Reshaping a nanobody against a Roadblock/LAMTOR2 protein

Our target is a Roadblock/LAMTOR2 domain-containing protein from Candidatus Thiomargarita nelsonii.

Here is its sequence: MASRIEKLNSILRDLQLDVSDIEAGALVSEDGLLLASALPPNVDPDNIGGVVALLIQLADRAVTELQQGNLERLIIQSENGYSLVSKAPKNTFIVVLARKGSTLGMLLMKIDGAVAQISKIM

And here is the starting nanobody, numbered sequentially along the chain: QVQLVESGGGLVQAGGSLRLSCAASGSILSKYVTGWYRQAPGKQRELVAAIARGDVLFYADSVKGRFTLSRDNAKNTVYLQMNSLKPEDTAVYYCNVYKGKEYWGQGTQVTVSS

Predicted structure:
Amino acid sequence: MASRIEKLNSILRDLQLDVSDIEAGALVSEDGLLLASALPPNVDPDNIGGVVALLIQLADRAVTELQQGNLERLIIQSENGYSLVSKAPKNTFIVVLARKGSTLGMLLMKIDGAVAQISKIM
Amino acid sequence: QVQLVESGGGLVQAGGSLRLSCAASGSILSKYVTGWYRQAPGKQRELVAAIARGDVLFYADSVKGRFTLSRDNAKNTVYLQMNSLKPEDTAVYYCNVYKGKEYWGQGTQVTVSS
């Protein structure tokens, strides 16, 4: 019987396999702890977790100050791809790094599917 | 129910140093994004420095190289070491932690005389 962590890791790996442009995925708590991951071997999980935690705080402040309600996701489009952070259950966030190739809409649809699968386990 | 207590503010001559401390009960500051903000009279509160899990650090451009943020997880305390102080650094300094929302201390006054 696969552990909850193994099941969560499998969801992230399946997402990566389903969308070839997705280079990395993680499920991160609001304080930056990686609960599950599918990262390249040269990536420090604490560094990614800390960066994501800082971004979440600043994005949450921004939407609050601009009276835009509650933060649902953060979308960063850069020269070489996307960094996507979406709310997941129990104050967690799914993080996806994708190279250019897939449309943003398709990436978000796939992420929403992964969040739904995560919700069933959590 | 997060309570933050700042200390270490005061009056100092330009070029001098101060060390600010922010303490909380429990393990809050060792886990959650914690930072220092400042507000000078008539100005908006601005982020000075922040620390996150993995010792991921952010510094405002105006303080880089002069201020150092660190934490002592055993004491659940975050420190802001402020060196080479300038009159422009005069402000009330606030400790902040993000746990679902932002929590703020009462602030400590830093005054830098020319």

Every structure and binding effect described here is a computed estimate, untested in the laboratory.

We begin with N96->K in the binder's CDR3, where asparagine hydrogen-bonds to target Q57. The modelled interaction gets weaker, so the starting design remains our baseline, the best so far. The variant has no reliable pose, but lysine probably overshoots Q57 and brings positive charge near target R61.

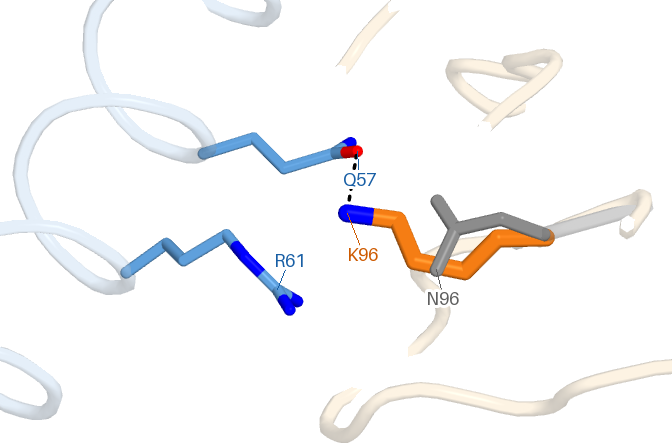
N96->K beside target Q57 and R61, with the old side chain gray, the new one orange and target residues blue. Each close-up shows one of several predicted models, with close polar atoms joined by dashes; some don't hold up in repeat predictions, and the text doesn't count them.

Nearby we have Y98->K. This tyrosine rests against target Q57 and D60 and hydrogen-bonds to the latter. The swap is predicted to diminish binding and is dropped. Its placement is uncertain; lysine might pair with D60, but apparently cannot replace the ring's broad surface.

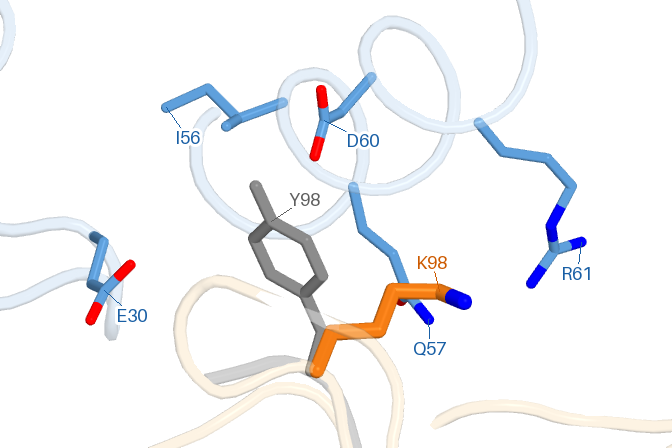
Y98->K overlaid on the baseline pose, near target Q57 and D60.

Now consider G100->S, at a CDR3 glycine whose backbone hydrogen-bonds to target E30. The modelled interface improves, and this becomes the baseline. Serine keeps the backbone bond and adds one from its hydroxyl to E30, a plausible source of the gain, since carboxylates are good acceptors. Elsewhere, binder R53 picks up contact with target D46.

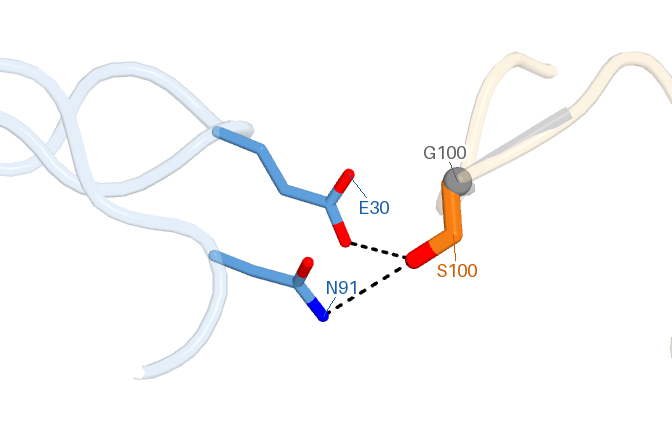
G100->S with target E30 and N91.

Over in CDR1, Y32->A replaces a tyrosine lying against target E30 and D31. By the model, this variant is far less likely to bind, and we keep tyrosine. No dependable pose emerges. Alanine may leave that target loop uncovered, with nothing else making up the contact.

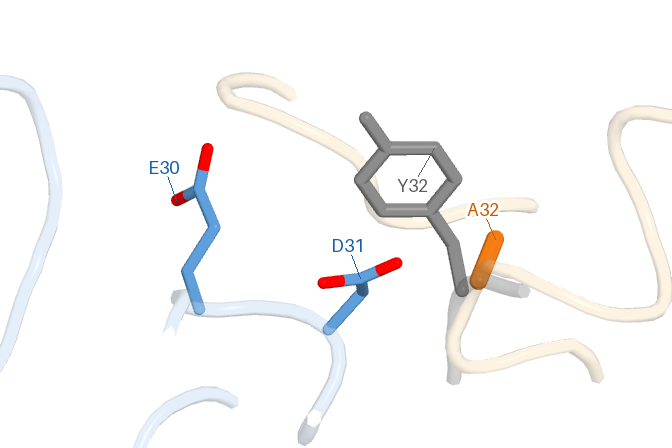
Y32->A beside target E30 and D31.

K101->R changes a CDR3 lysine with no consistent target contact. Predicted binding is essentially unchanged, so the baseline stands. Arginine only grazes target D60, and exchanging positive side chains at the rim seems to matter little.

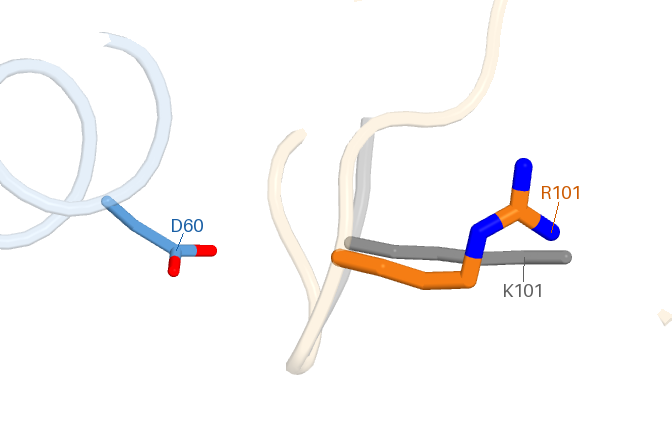
K101->R with target D60.

Next comes a pair, R53->K/Y98->R. In CDR2, R53 forms a salt bridge with target D31, hydrogen-bonds to its backbone and touches target G32, L33 and D46. Binder Y98 covers target Q57 and D60. The modelled interface deteriorates sharply, and neither swap stays. Without a trustworthy pose we cannot divide the blame, though lysine lacks arginine's flat array of hydrogen-bond donors, and the aromatic ring is lost again.

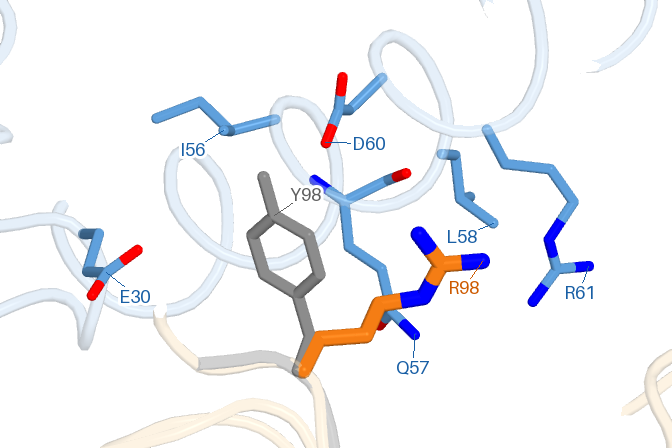
Y98->R superimposed on the baseline pose, near target Q57, D60 and R61.

V56->F/Y98->V changes that same tyrosine along with a CDR2 valine nestled against target N47, G50 and V51. This is predicted to weaken binding greatly, and we discard it. The model cannot settle on a placement. Phenylalanine may crowd the target helix, while valine at 98 cannot hydrogen-bond through its side chain; either could matter.

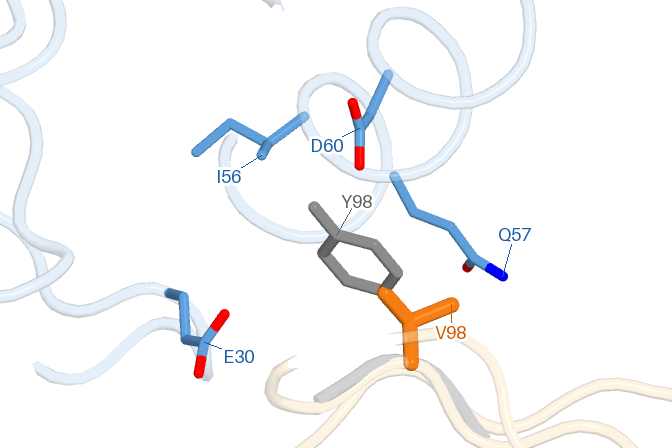
Y98->V laid over the baseline pose, with target I56, Q57 and D60.

Take three swaps together, Y32->F/A50->E/A52->G. The tyrosine meets target E30 and D31, binder A50 brushes target L54, and binder A52 sits against target G50. The modelled interaction gets much weaker, leaving the baseline in place. With no clear pose, the suspects include a missing hydroxyl, a charge beside hydrophobic leucine and a looser CDR2.

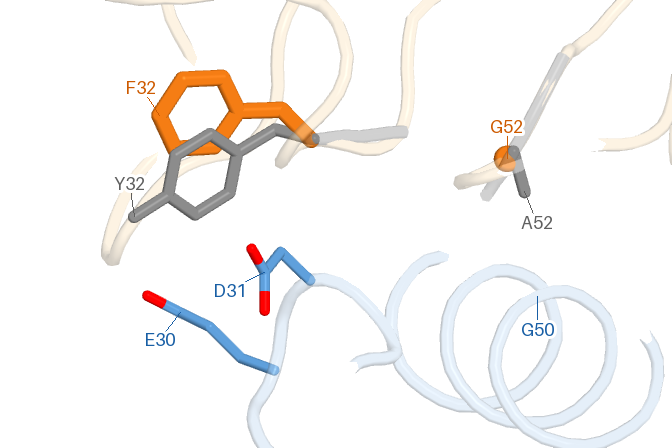
Y32->F/A52->G on the baseline pose, with target E30, D31 and G50.

In V33->N/N96->R, the CDR1 valine starts out against target A53, L54 and Q57, and the asparagine bonds to that same Q57. The pair is predicted to diminish binding severely and is set aside. Its geometry is unresolved. A polar amide may suit the largely nonpolar patch poorly, and arginine may repeat lysine's difficulty at 96.

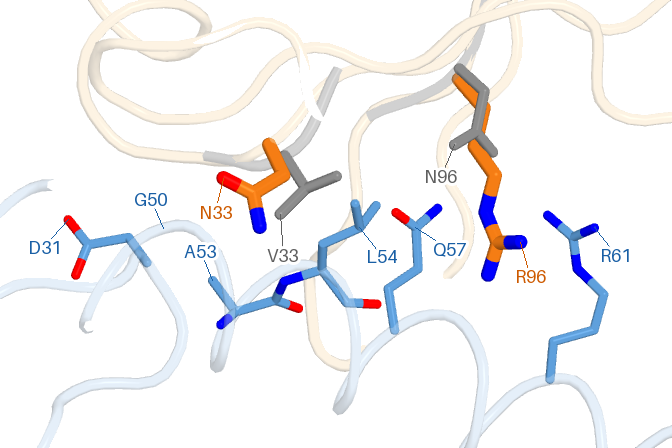
V33->N/N96->R overlaid on the baseline pose, near target A53, L54, Q57 and R61.

With K31->R/V33->H/S100->H, we alter that valine again, plus a lysine touching target D31 and the serine bonded to target E30. The model makes binding far less likely, so none is kept. It offers no convincing arrangement. Histidine could be too bulky at 33 or disrupt the bonding at 100, but these effects are not separated.

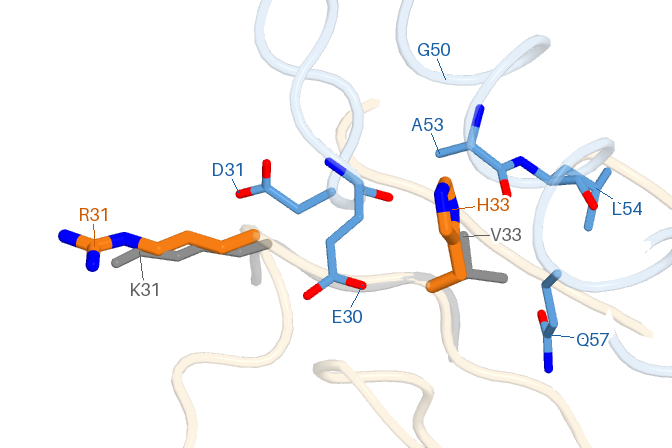
K31->R/V33->H on the baseline pose, with target D31, A53, L54 and Q57.

Back in CDR2, G54->D replaces a glycine that just skims target D46. The modelled interface deteriorates badly, and glycine stays. The new contacts are uncertain, but aspartate could repel D46 or strain a turn that needs glycine's flexibility.

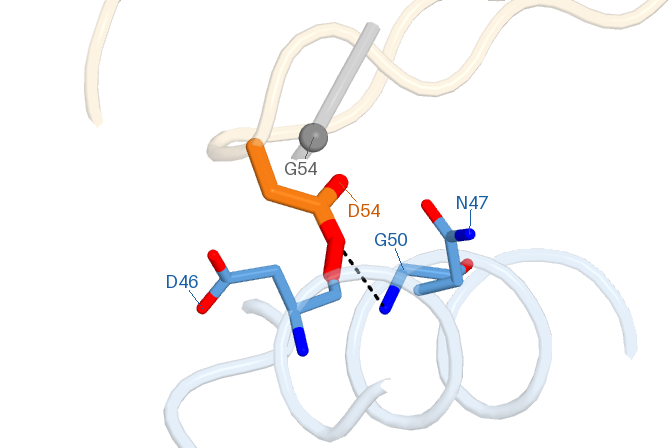
G54->D beside target D46, N47 and G50.

V33->I adds a single carbon to the side chain facing target A53, L54 and Q57. This alone is predicted to weaken binding greatly, so we retain valine. Although no firm pose results, both residues are hydrophobic and branched, which suggests that space is the constraint.

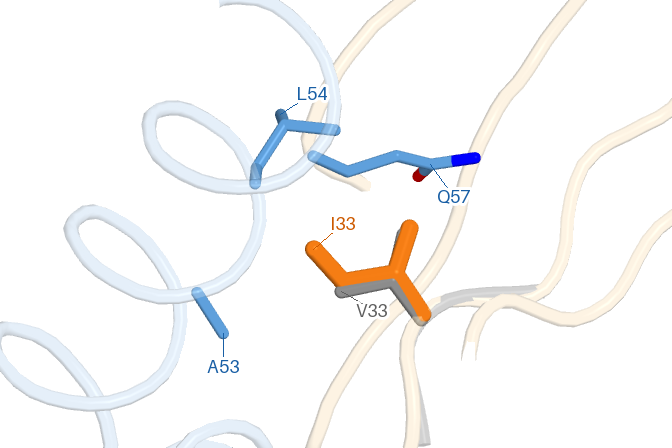
V33->I superimposed on the baseline pose, with target A53, L54 and Q57.

Now we turn to S30->P/Y32->P/D55->N. Binder S30 and D55 have no steady partners on the target, while Y32 lies against target E30 and D31. The modelled interaction gets stronger, and all three enter the baseline. Both prolines lightly touch target D31, and N55 still makes no lasting contact. Binder L29 now leans on D31, while binder K31 stops doing so. The tyrosine is therefore replaceable in this setting. Perhaps the prolines reshape CDR1 to supply contact that alanine could not, although no single swap can be credited.

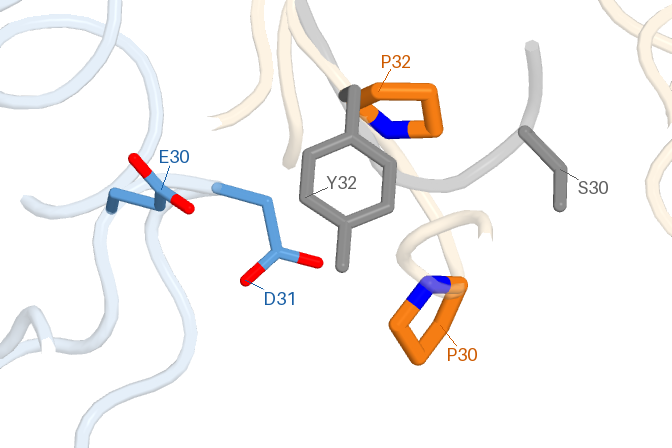
S30->P/Y32->P beside target E30 and D31.

K101->R/E102->D returns us to CDR3. The lysine now grazes target D60, while the glutamate hydrogen-bonds to target Q57 and lies against target R61, forming a salt bridge. The pair is predicted to boost binding and is carried forward. Arginine still only skims D60, aspartate keeps both polar links with less packing, and binder R53 gains a hydrogen bond to the backbone of target G32. Since K101->R changed little earlier, the shorter acid may be what seats the binder better, but it is never tried alone.

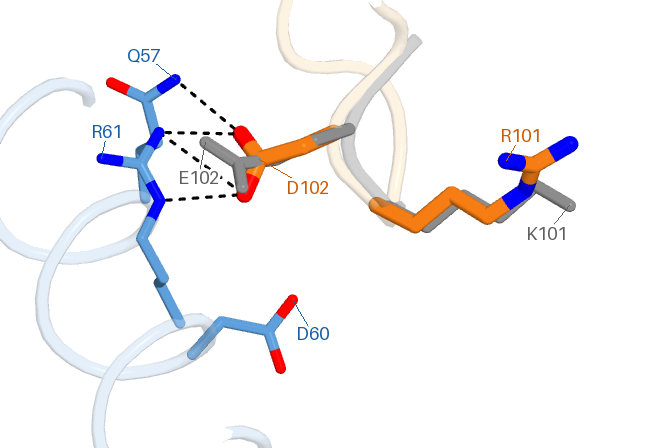
K101->R/E102->D with target Q57, D60 and R61.

Consider L29->T/V33->I/F58->D. The leucine contacts target E30 and D31, the valine meets target A53, L54 and Q57, and the phenylalanine has no regular target partner. By the model, the variant is much less likely to bind, and the baseline holds. There is no reliable pose to inspect. V33->I could explain the loss by itself, so we learn little about its companions.

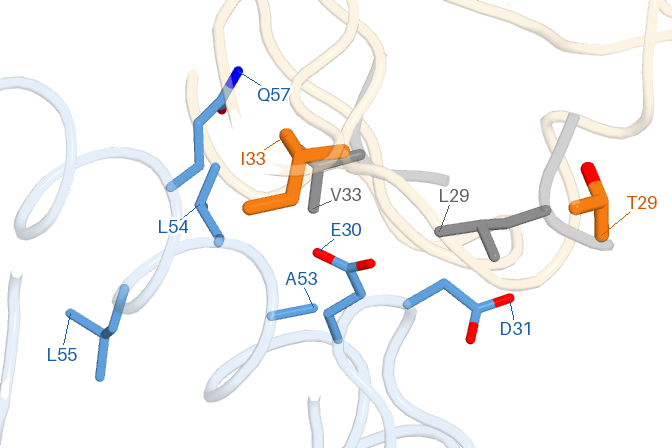
L29->T/V33->I laid over the baseline pose, near target E30, D31, L54 and Q57.

Y98->N/D102->E changes the tyrosine now spanning target I56, Q57 and D60, and the aspartate linked to target Q57 and R61. The modelled interaction gets far weaker, and both swaps are dropped. Placement is again uncertain. Losing the ring probably hurts, as it seems to elsewhere, and restoring the longer acid may add to the cost.

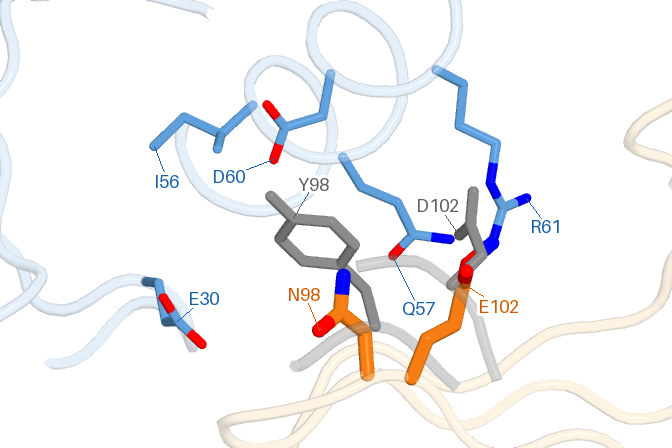
Y98->N/D102->E with target I56, Q57, D60 and R61.

Our best design overall thus carries S30->P/Y32->P/D55->N/G100->S/K101->R/E102->D. Together these swaps are predicted to strengthen binding greatly over the start, though confidence in the modelled interface is only moderate.

Its sequence is: QVQLVESGGGLVQAGGSLRLSCAASGSILPKPVTGWYRQAPGKQRELVAAIARGNVLFYADSVKGRFTLSRDNAKNTVYLQMNSLKPEDTAVYYCNVYKSRDYWGQGTQVTVSS

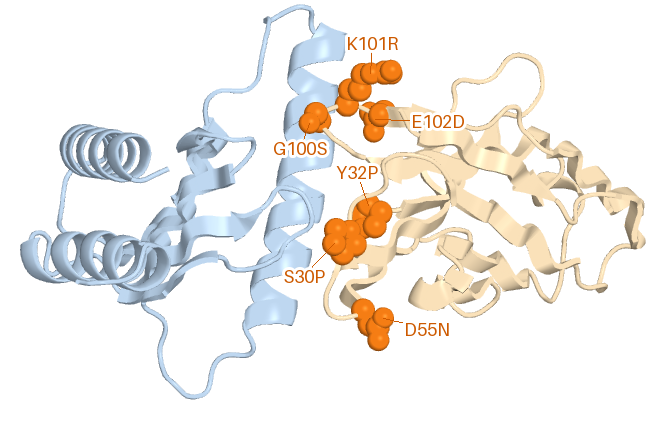
The whole final complex, with the target pale blue, the binder pale orange and side chains that differ from the start as orange spheres.

So what does this target want? At its acidic loop, the predictions favor hydrogen-bond donors: a small serine at binder position 100 for target E30, and arginine at 53 for target D31 and G32. Alongside them, the proline-containing CDR1 offers packing from L29 and a backbone hydrogen bond from K31.

Against the target's helical face, they favor compact nonpolar side chains, namely binder V33, A52 and V56. Farther along, the binder's aromatic Y98 covers target I56, Q57 and D60. Binder N96 and Y37 hydrogen-bond to target Q57 and R61 respectively, and the binder's short, acidic D102 links both.

The predictions argue against extra bulk at binder position 33, a long positive side chain at 96, an acid at 54, and alanine alone at 32. Every variant that gives up Y98 also fares worse in the model, even when the replacement's charge looks complementary to the target.